Side-chain swaps in an antibody against 6-carboxy-5,6,7,8-tetrahydropterin synthase

The target was 6-carboxy-5,6,7,8-tetrahydropterin synthase from Myxococcaceae: MHYLSLTGEFKASHAVTFPDGQREPLHTHDWWVRVWVKARALNHWDVIIDFKDLQDIIDRVCRELHDTNINEHPYFKTVNCTAERVTEYVFKQVESGLPEGVTLDRVHLRRTGGELPEAEYAHATD

The starting antibody Fv, numbered sequentially along each chain, was: VH: QVQLKESGPDLVQPSQTLSLTCTVSGFERDILESHWVRQPPGKGLEWVGTLWGERLTNYNSALKSRLSISRDTSKNQVFLKLSSLETEDTAMYYCTRPSDDPKSPHALAYWGQGTSVTVSS VL: DIQMTQTTSSLSASLGDRVTFSCRASQDILARLNWYQQKPDGTVKLLIFYAELKYSGVPSRFSGSGSGTDYSLTIANLEQEDFATYFCQQGFHRAPTFGSGTKLEIK

A model of the two together, with the target as the first chain:
């Protein structure tokens, strides 16, 4: 099994709704994601995927979120935009863009600000 | 003003190869994503395939064994080749592309007028 | 592949009416649902993207809604130019499949 990772960044605002129903004040982070892909076989050029193609897939997902209020995205009107849910969203959007034979392993997400919790999303192991 | 124009033969025979060209004009940047969509007579729109960048393709699974999509960036052209033609390949063929809005991936904002292709013996 | 289902093949309505078109995806598409209008001459225009966002120049009488697998397009106060065929399409997967379309006919 071969593994490859690339990263993406975006700057976006969000406000999470707490269990008591109160929403935190809207605030902005720089968001950073690492995307891991895997494949059993390499292509004709001995790579999993051209890293330029993978980077473009990641960048399109990040660009969607960049300079936006995540709460105002149609998907996030009904889904709380927690770090976990944003990580899951990025995972599903990257996965939907991958070519046949390339599997998304996981997405790891952190926000700049030093001490904020990091999140990771992957499919359940079979 | 961005324009997409499809061109190619209007009548072809079964077993031949269809070759269509989409010529893009009036845009300021290279096309990164291009689609072909077809519509058989009296039927709905059917996505044929996508070219992303220079070489990343994705094809309708029913057509992929006969289908090739490519581009020539120096001429602002995108090509469709569909081999081993059948009468069921008779359709209006459109080239399309998404808008620049990053919230609209695969939302096809620009459409050509279409080119009619008849596959008949 | 993600199958898009529009079960109604045609609707009849009069000028000034309000109509709603339905579309269902075979899986969750994270609100990535687009709507198109095709005129009788074959011209295709993007109306709605991301379930509810209006594309540039689209009249205010058009609106979209939905989430998960179920989506709707609504046209309020129908005008003559609105009698056309309407297609949904998922923009979630890089294989952007279409529904079969619903034709809006004048009563």

All structures and binding effects described here were computed, not measured.

The first candidate made the swaps light R32Y and Y50L in the starting Fv, the initial parent sequence. R32 had formed a salt bridge with target E64, while Y50 had hydrogen-bonded to E64 and rested against target P74 and Y75. Both had hydrogen-bonded to target Y89. The candidate was predicted to bind far worse, with no reliable placement on the target. Losing both a positive charge and a hydrogen-bonding ring probably left this polar patch poorly matched.

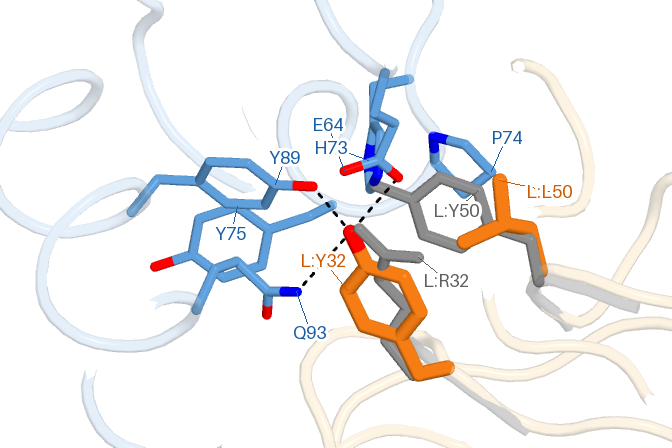
Light R32Y and Y50L near target E64, Y75 and Y89, with old side chains gray, new ones orange and target residues blue. The close-ups each come from a single predicted structure, whose polar contacts are dashed; only those that persist from model to model count as bonds in the text.

The next candidate combined heavy P102S, at a proline lying against target R63, with light R32K, at the partner of E64 and Y89. Predicted binding improved, and this became the parent sequence. S102 made no lasting contact, but K32 kept both of arginine's bonds, packed against Y89 and added a hydrogen bond to target Q93. Lysine's compact charged tip may have fitted better, though neither swap was tested alone.

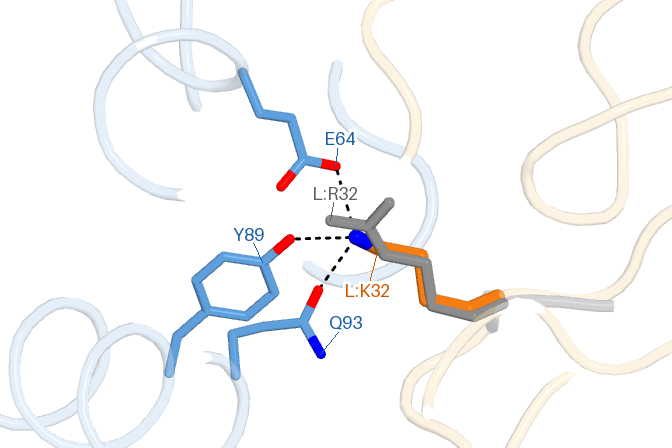
Light R32K beside target E64, Y89 and Q93.

Heavy L56R and light F92W changed two hydrophobic residues. L56 had touched target D53 and I57, and F92 had lain along the target helix bearing K92, Q93 and S96. Binding was predicted to be far worse, and the complex could not be modelled with confidence. Both replacements were larger, so crowding at either site was possible.

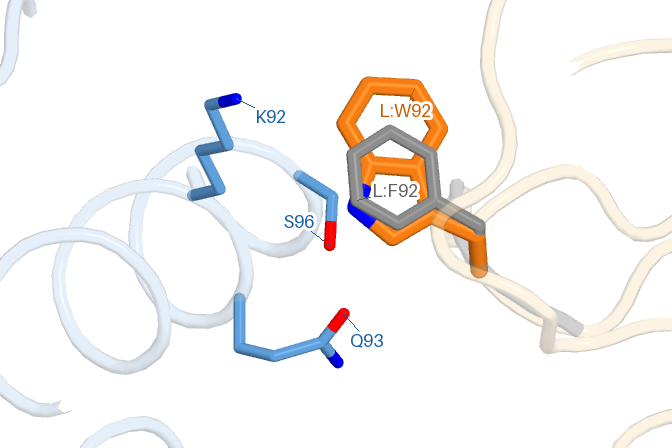
Light F92W beside target K92, Q93 and S96.

Heavy P105F was paired with light A31P. P105 had packed against target R60, and A31 against P74 and Y75. This candidate was predicted to bind worse. P31 kept alanine's contacts and F105 reached target R60, R63 and E64, so the wider contact did not explain the result. Moving prolines into or out of loops may have altered their preferred shapes.

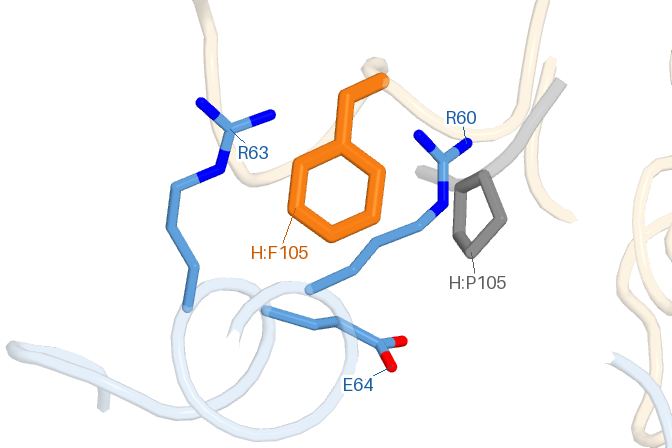
Heavy P105F near target R60, R63 and E64, with the old binder overlaid on the new pose.

Two conservative swaps followed, heavy D100E and light L30I. D100 had formed a salt bridge with target R63, and L30 had nestled against target Y75, Y89 and K92. The prediction was for worse binding. I30 retained those neighbors, but E100 lost the bridge, suggesting that the same charge on a longer side chain could miss its partner.

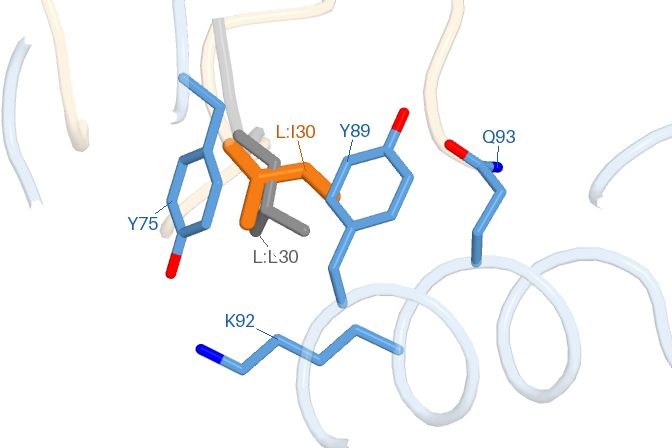
Light L30I among target Y75, Y89, K92 and Q93.

Light L30I was then tried with light H93G, at a histidine that had touched target S96. The pair was predicted to bind far worse and gave no dependable pose. Because I30 had sat on the target in the previous candidate, glycine may have added to the damage by removing a contact and loosening its loop.

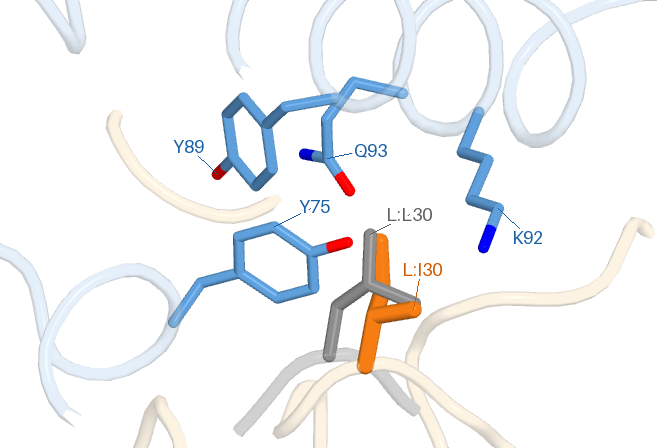
Light L30I with target Y75, Y89, K92 and Q93.

Heavy D30P replaced another salt-bridge partner of target R63, while light K32F replaced the lysine bonded to E64, Y89 and Q93. Predicted binding was far worse, and the antibody's position became uncertain. Each swap removed a charge that complemented the target, and phenylalanine could supply none of lysine's hydrogen bonds.

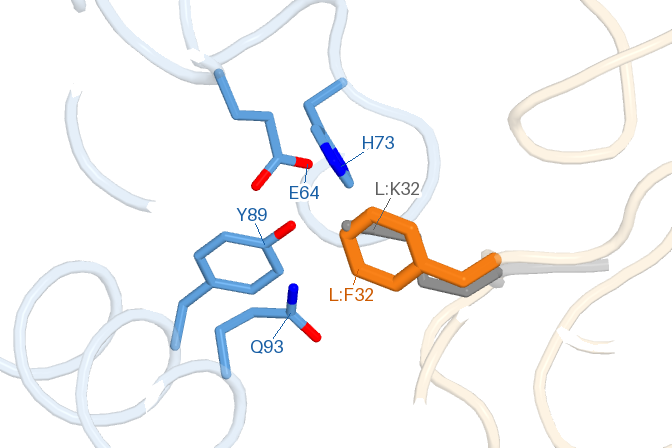
Light K32F near target E64, H73, Y89 and Q93.

Heavy D30Y changed the same aspartate, this time alongside light Y50N. Y50 had packed against target H73, P74 and Y75 and hydrogen-bonded to Y89. The candidate was predicted to bind far worse. Heavy Y30 found no stable partner, and N50 only grazed target E64 and P74. Although polar, asparagine was probably too short to cover the surface or reach Y89.

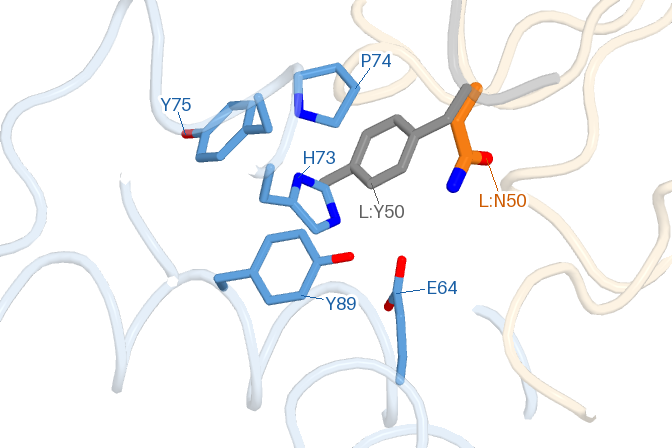
Light Y50N near target E64, H73, P74, Y75 and Y89.

Light K32R restored the original arginine opposite target E64, and light Y50F removed the hydroxyl that had bonded to target Y89. Far worse binding was predicted, with no trustworthy pose. Arginine had supported an interface in the starting Fv, so suspicion fell mainly on the missing hydroxyl: an aromatic ring alone seemed insufficient.

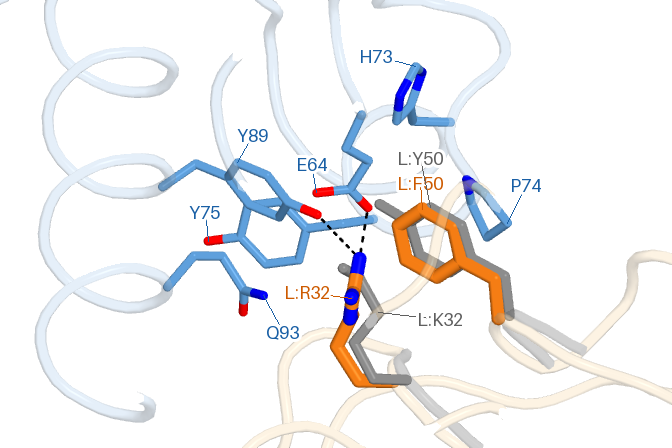
Light Y50F and K32R near target E64, Y75, Y89 and Q93.

Light L30F and K32A altered two residues that had both packed against target Y89, with K32 also bridging to E64. This candidate was predicted to bind far worse and could not be placed reliably. Alanine offered neither charge nor reach, and phenylalanine may have been too bulky for leucine's niche.

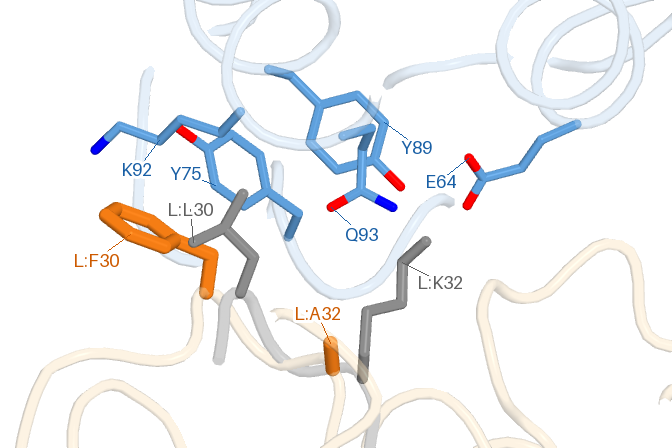
Light L30F and K32A near target E64, Y75, Y89 and K92.

Heavy L56N and light L53P replaced leucines that had touched target D53 and I57, and target P74, respectively. Predicted binding worsened. N56 kept only D53, P53 scarcely reached P74, and a salt bridge between heavy K64 and target E100 disappeared. Reduced hydrophobic coverage at both sites was a plausible cause.

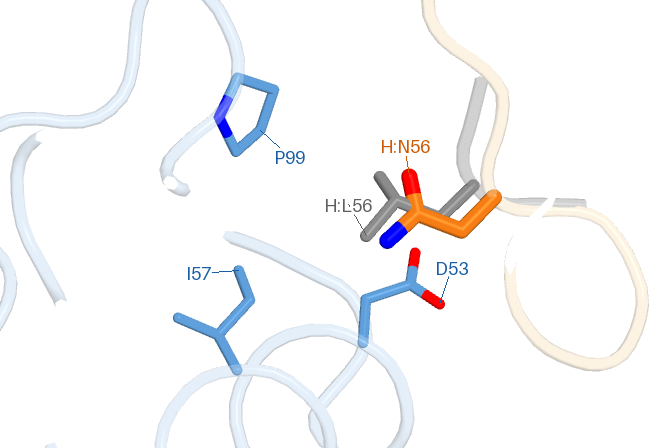
Heavy L56N near target D53, I57 and P99.

Heavy E33P replaced a glutamate that had formed a salt bridge with target R60, and heavy S102P returned proline to a position where serine had no regular contact. The candidate was predicted to bind better and became the parent sequence. P102 again packed against target R63, while P33 made no persistent contact. The prolines may have steadied their loops, though their contributions could not be separated. The bridge to R60 was evidently dispensable in this setting.

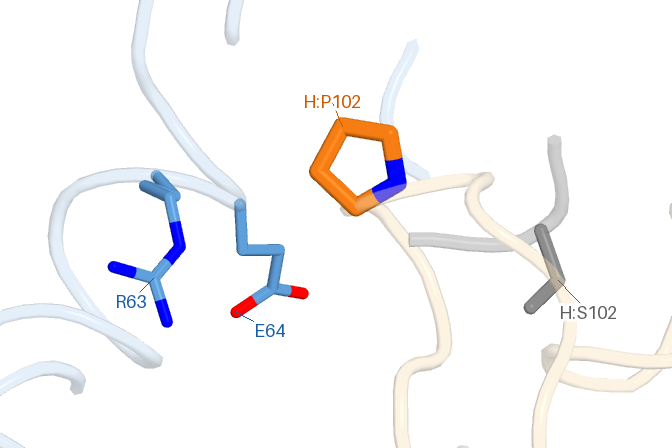
Heavy S102P near target R63 and E64, with the old binder overlaid on the new pose.

Light Y50M and F92Q exchanged the aromatic residues covering target H73 to Y75 and the helix at K92, Q93 and S96. The prediction was for far worse binding. M50 touched only P74 and made no bond to Y89. Q92 hydrogen-bonded to target Q93 and the backbone of target K92, but lost the ring's packing. The new polar bonds apparently could not make up for the two rings.

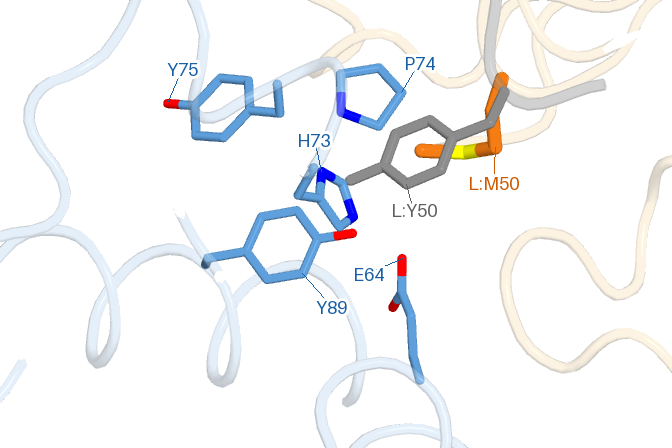
Light Y50M near target E64, H73, P74, Y75 and Y89.

Heavy E54S and P105L changed a glutamate that had only brushed target K52 and the proline against target R60. Predicted binding was about the same, and the parent sequence was retained. S54 made no consistent contact, L105 packed against target R63, and heavy P102 shifted from R63 to E64. This region seemed able to trade one contact for another.

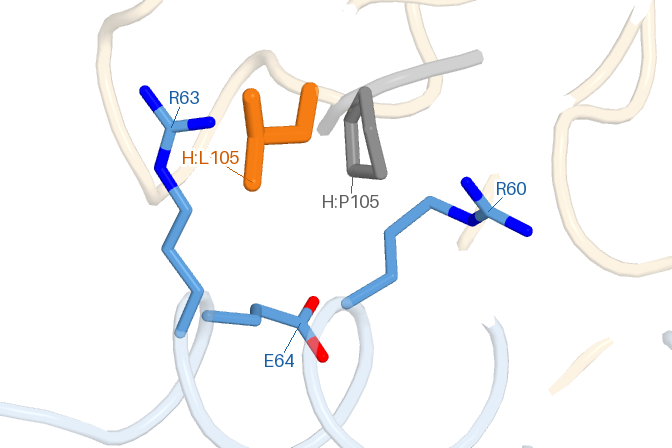
Heavy P105L near target R60, R63 and E64.

Light F92Y and H93G changed neighbors that had both rested on target S96, with F92 also covering target K92 and Q93. This candidate was predicted to bind worse. Y92 kept Q93 and S96, including a backbone hydrogen bond to S96, but lost K92, and G93 hardly met S96. Thinner packing along the helix probably contributed.

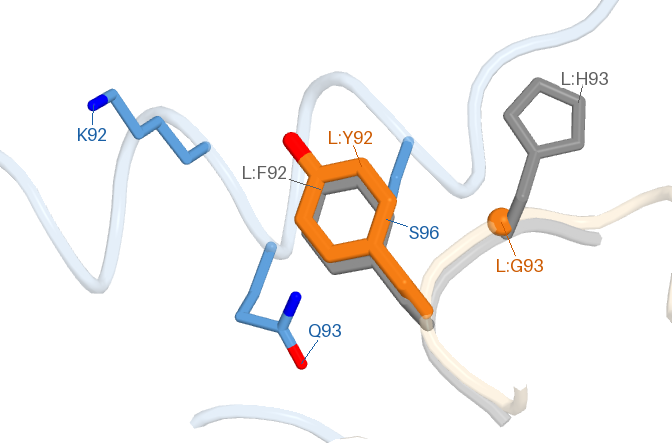
Light F92Y and H93G beside target K92, Q93 and S96.

Light F92Y was also combined with light A31L, at an alanine that had touched target Y75. Binding was predicted to be far worse. Y92 again lost target K92. L31 reached both P74 and Y75, but light Y50 lost its packing on Y75, despite gaining hydrogen bonds to target E64 and H73. The larger leucine may have nudged its neighbors out of place.

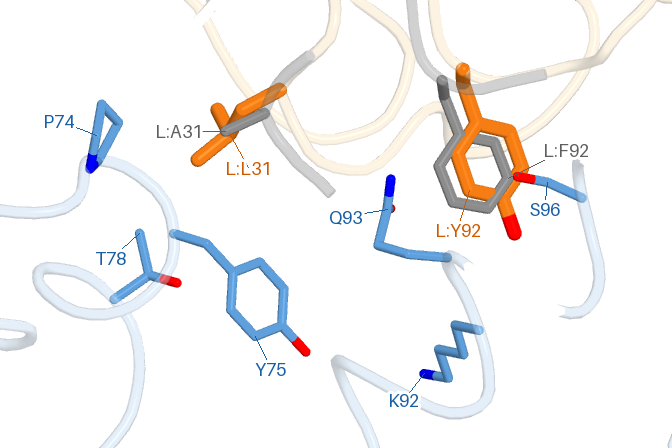
Light F92Y and A31L near target P74, Y75, K92, Q93 and S96.

The best design overall carried light R32K and heavy E33P, with heavy position 102 back at proline. It had a confidently modelled interface and was predicted to bind far better than the starting Fv. Its sequence was: VH: QVQLKESGPDLVQPSQTLSLTCTVSGFERDILPSHWVRQPPGKGLEWVGTLWGERLTNYNSALKSRLSISRDTSKNQVFLKLSSLETEDTAMYYCTRPSDDPKSPHALAYWGQGTSVTVSS VL: DIQMTQTTSSLSASLGDRVTFSCRASQDILAKLNWYQQKPDGTVKLLIFYAELKYSGVPSRFSGSGSGTDYSLTIANLEQEDFATYFCQQGFHRAPTFGSGTKLEIK

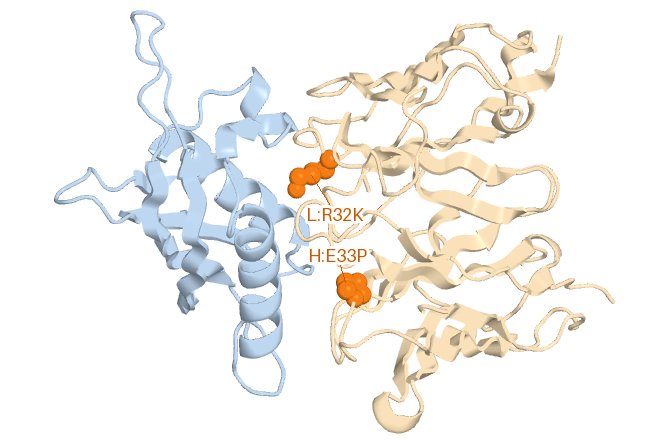
The whole final complex, with the target pale blue, the binder pale orange and side chains that differ from the start as orange spheres.

Since swaps always came in pairs, preferences at single positions remained inferences. The predictions most clearly favored a positive side chain at light 32, lysine in the best design, facing target E64 and Y89, and tyrosine at light 50, with its ring against H73 to Y75 and its hydroxyl bonded to Y89. Every candidate that gave up either feature was predicted to bind far worse. They also favored phenylalanine at light 92 and histidine at light 93 along the K92 to S96 helix, leucines at light 30 and 53, and a small alanine at light 31.

On the heavy chain, the predictions favored leucine at 56, against target D53 and P99, and prolines at 33 and 102, while 54 and 105 tolerated some change. Salt bridges from heavy R55, heavy K64 and light E52 to target D50, E100 and K77 were present in the best design but never directly tested. The predictions argued against altering heavy D30 or D100 near target R63, adding bulk at light 30, 31 or 92, and giving up close packing for smaller or more polar side chains.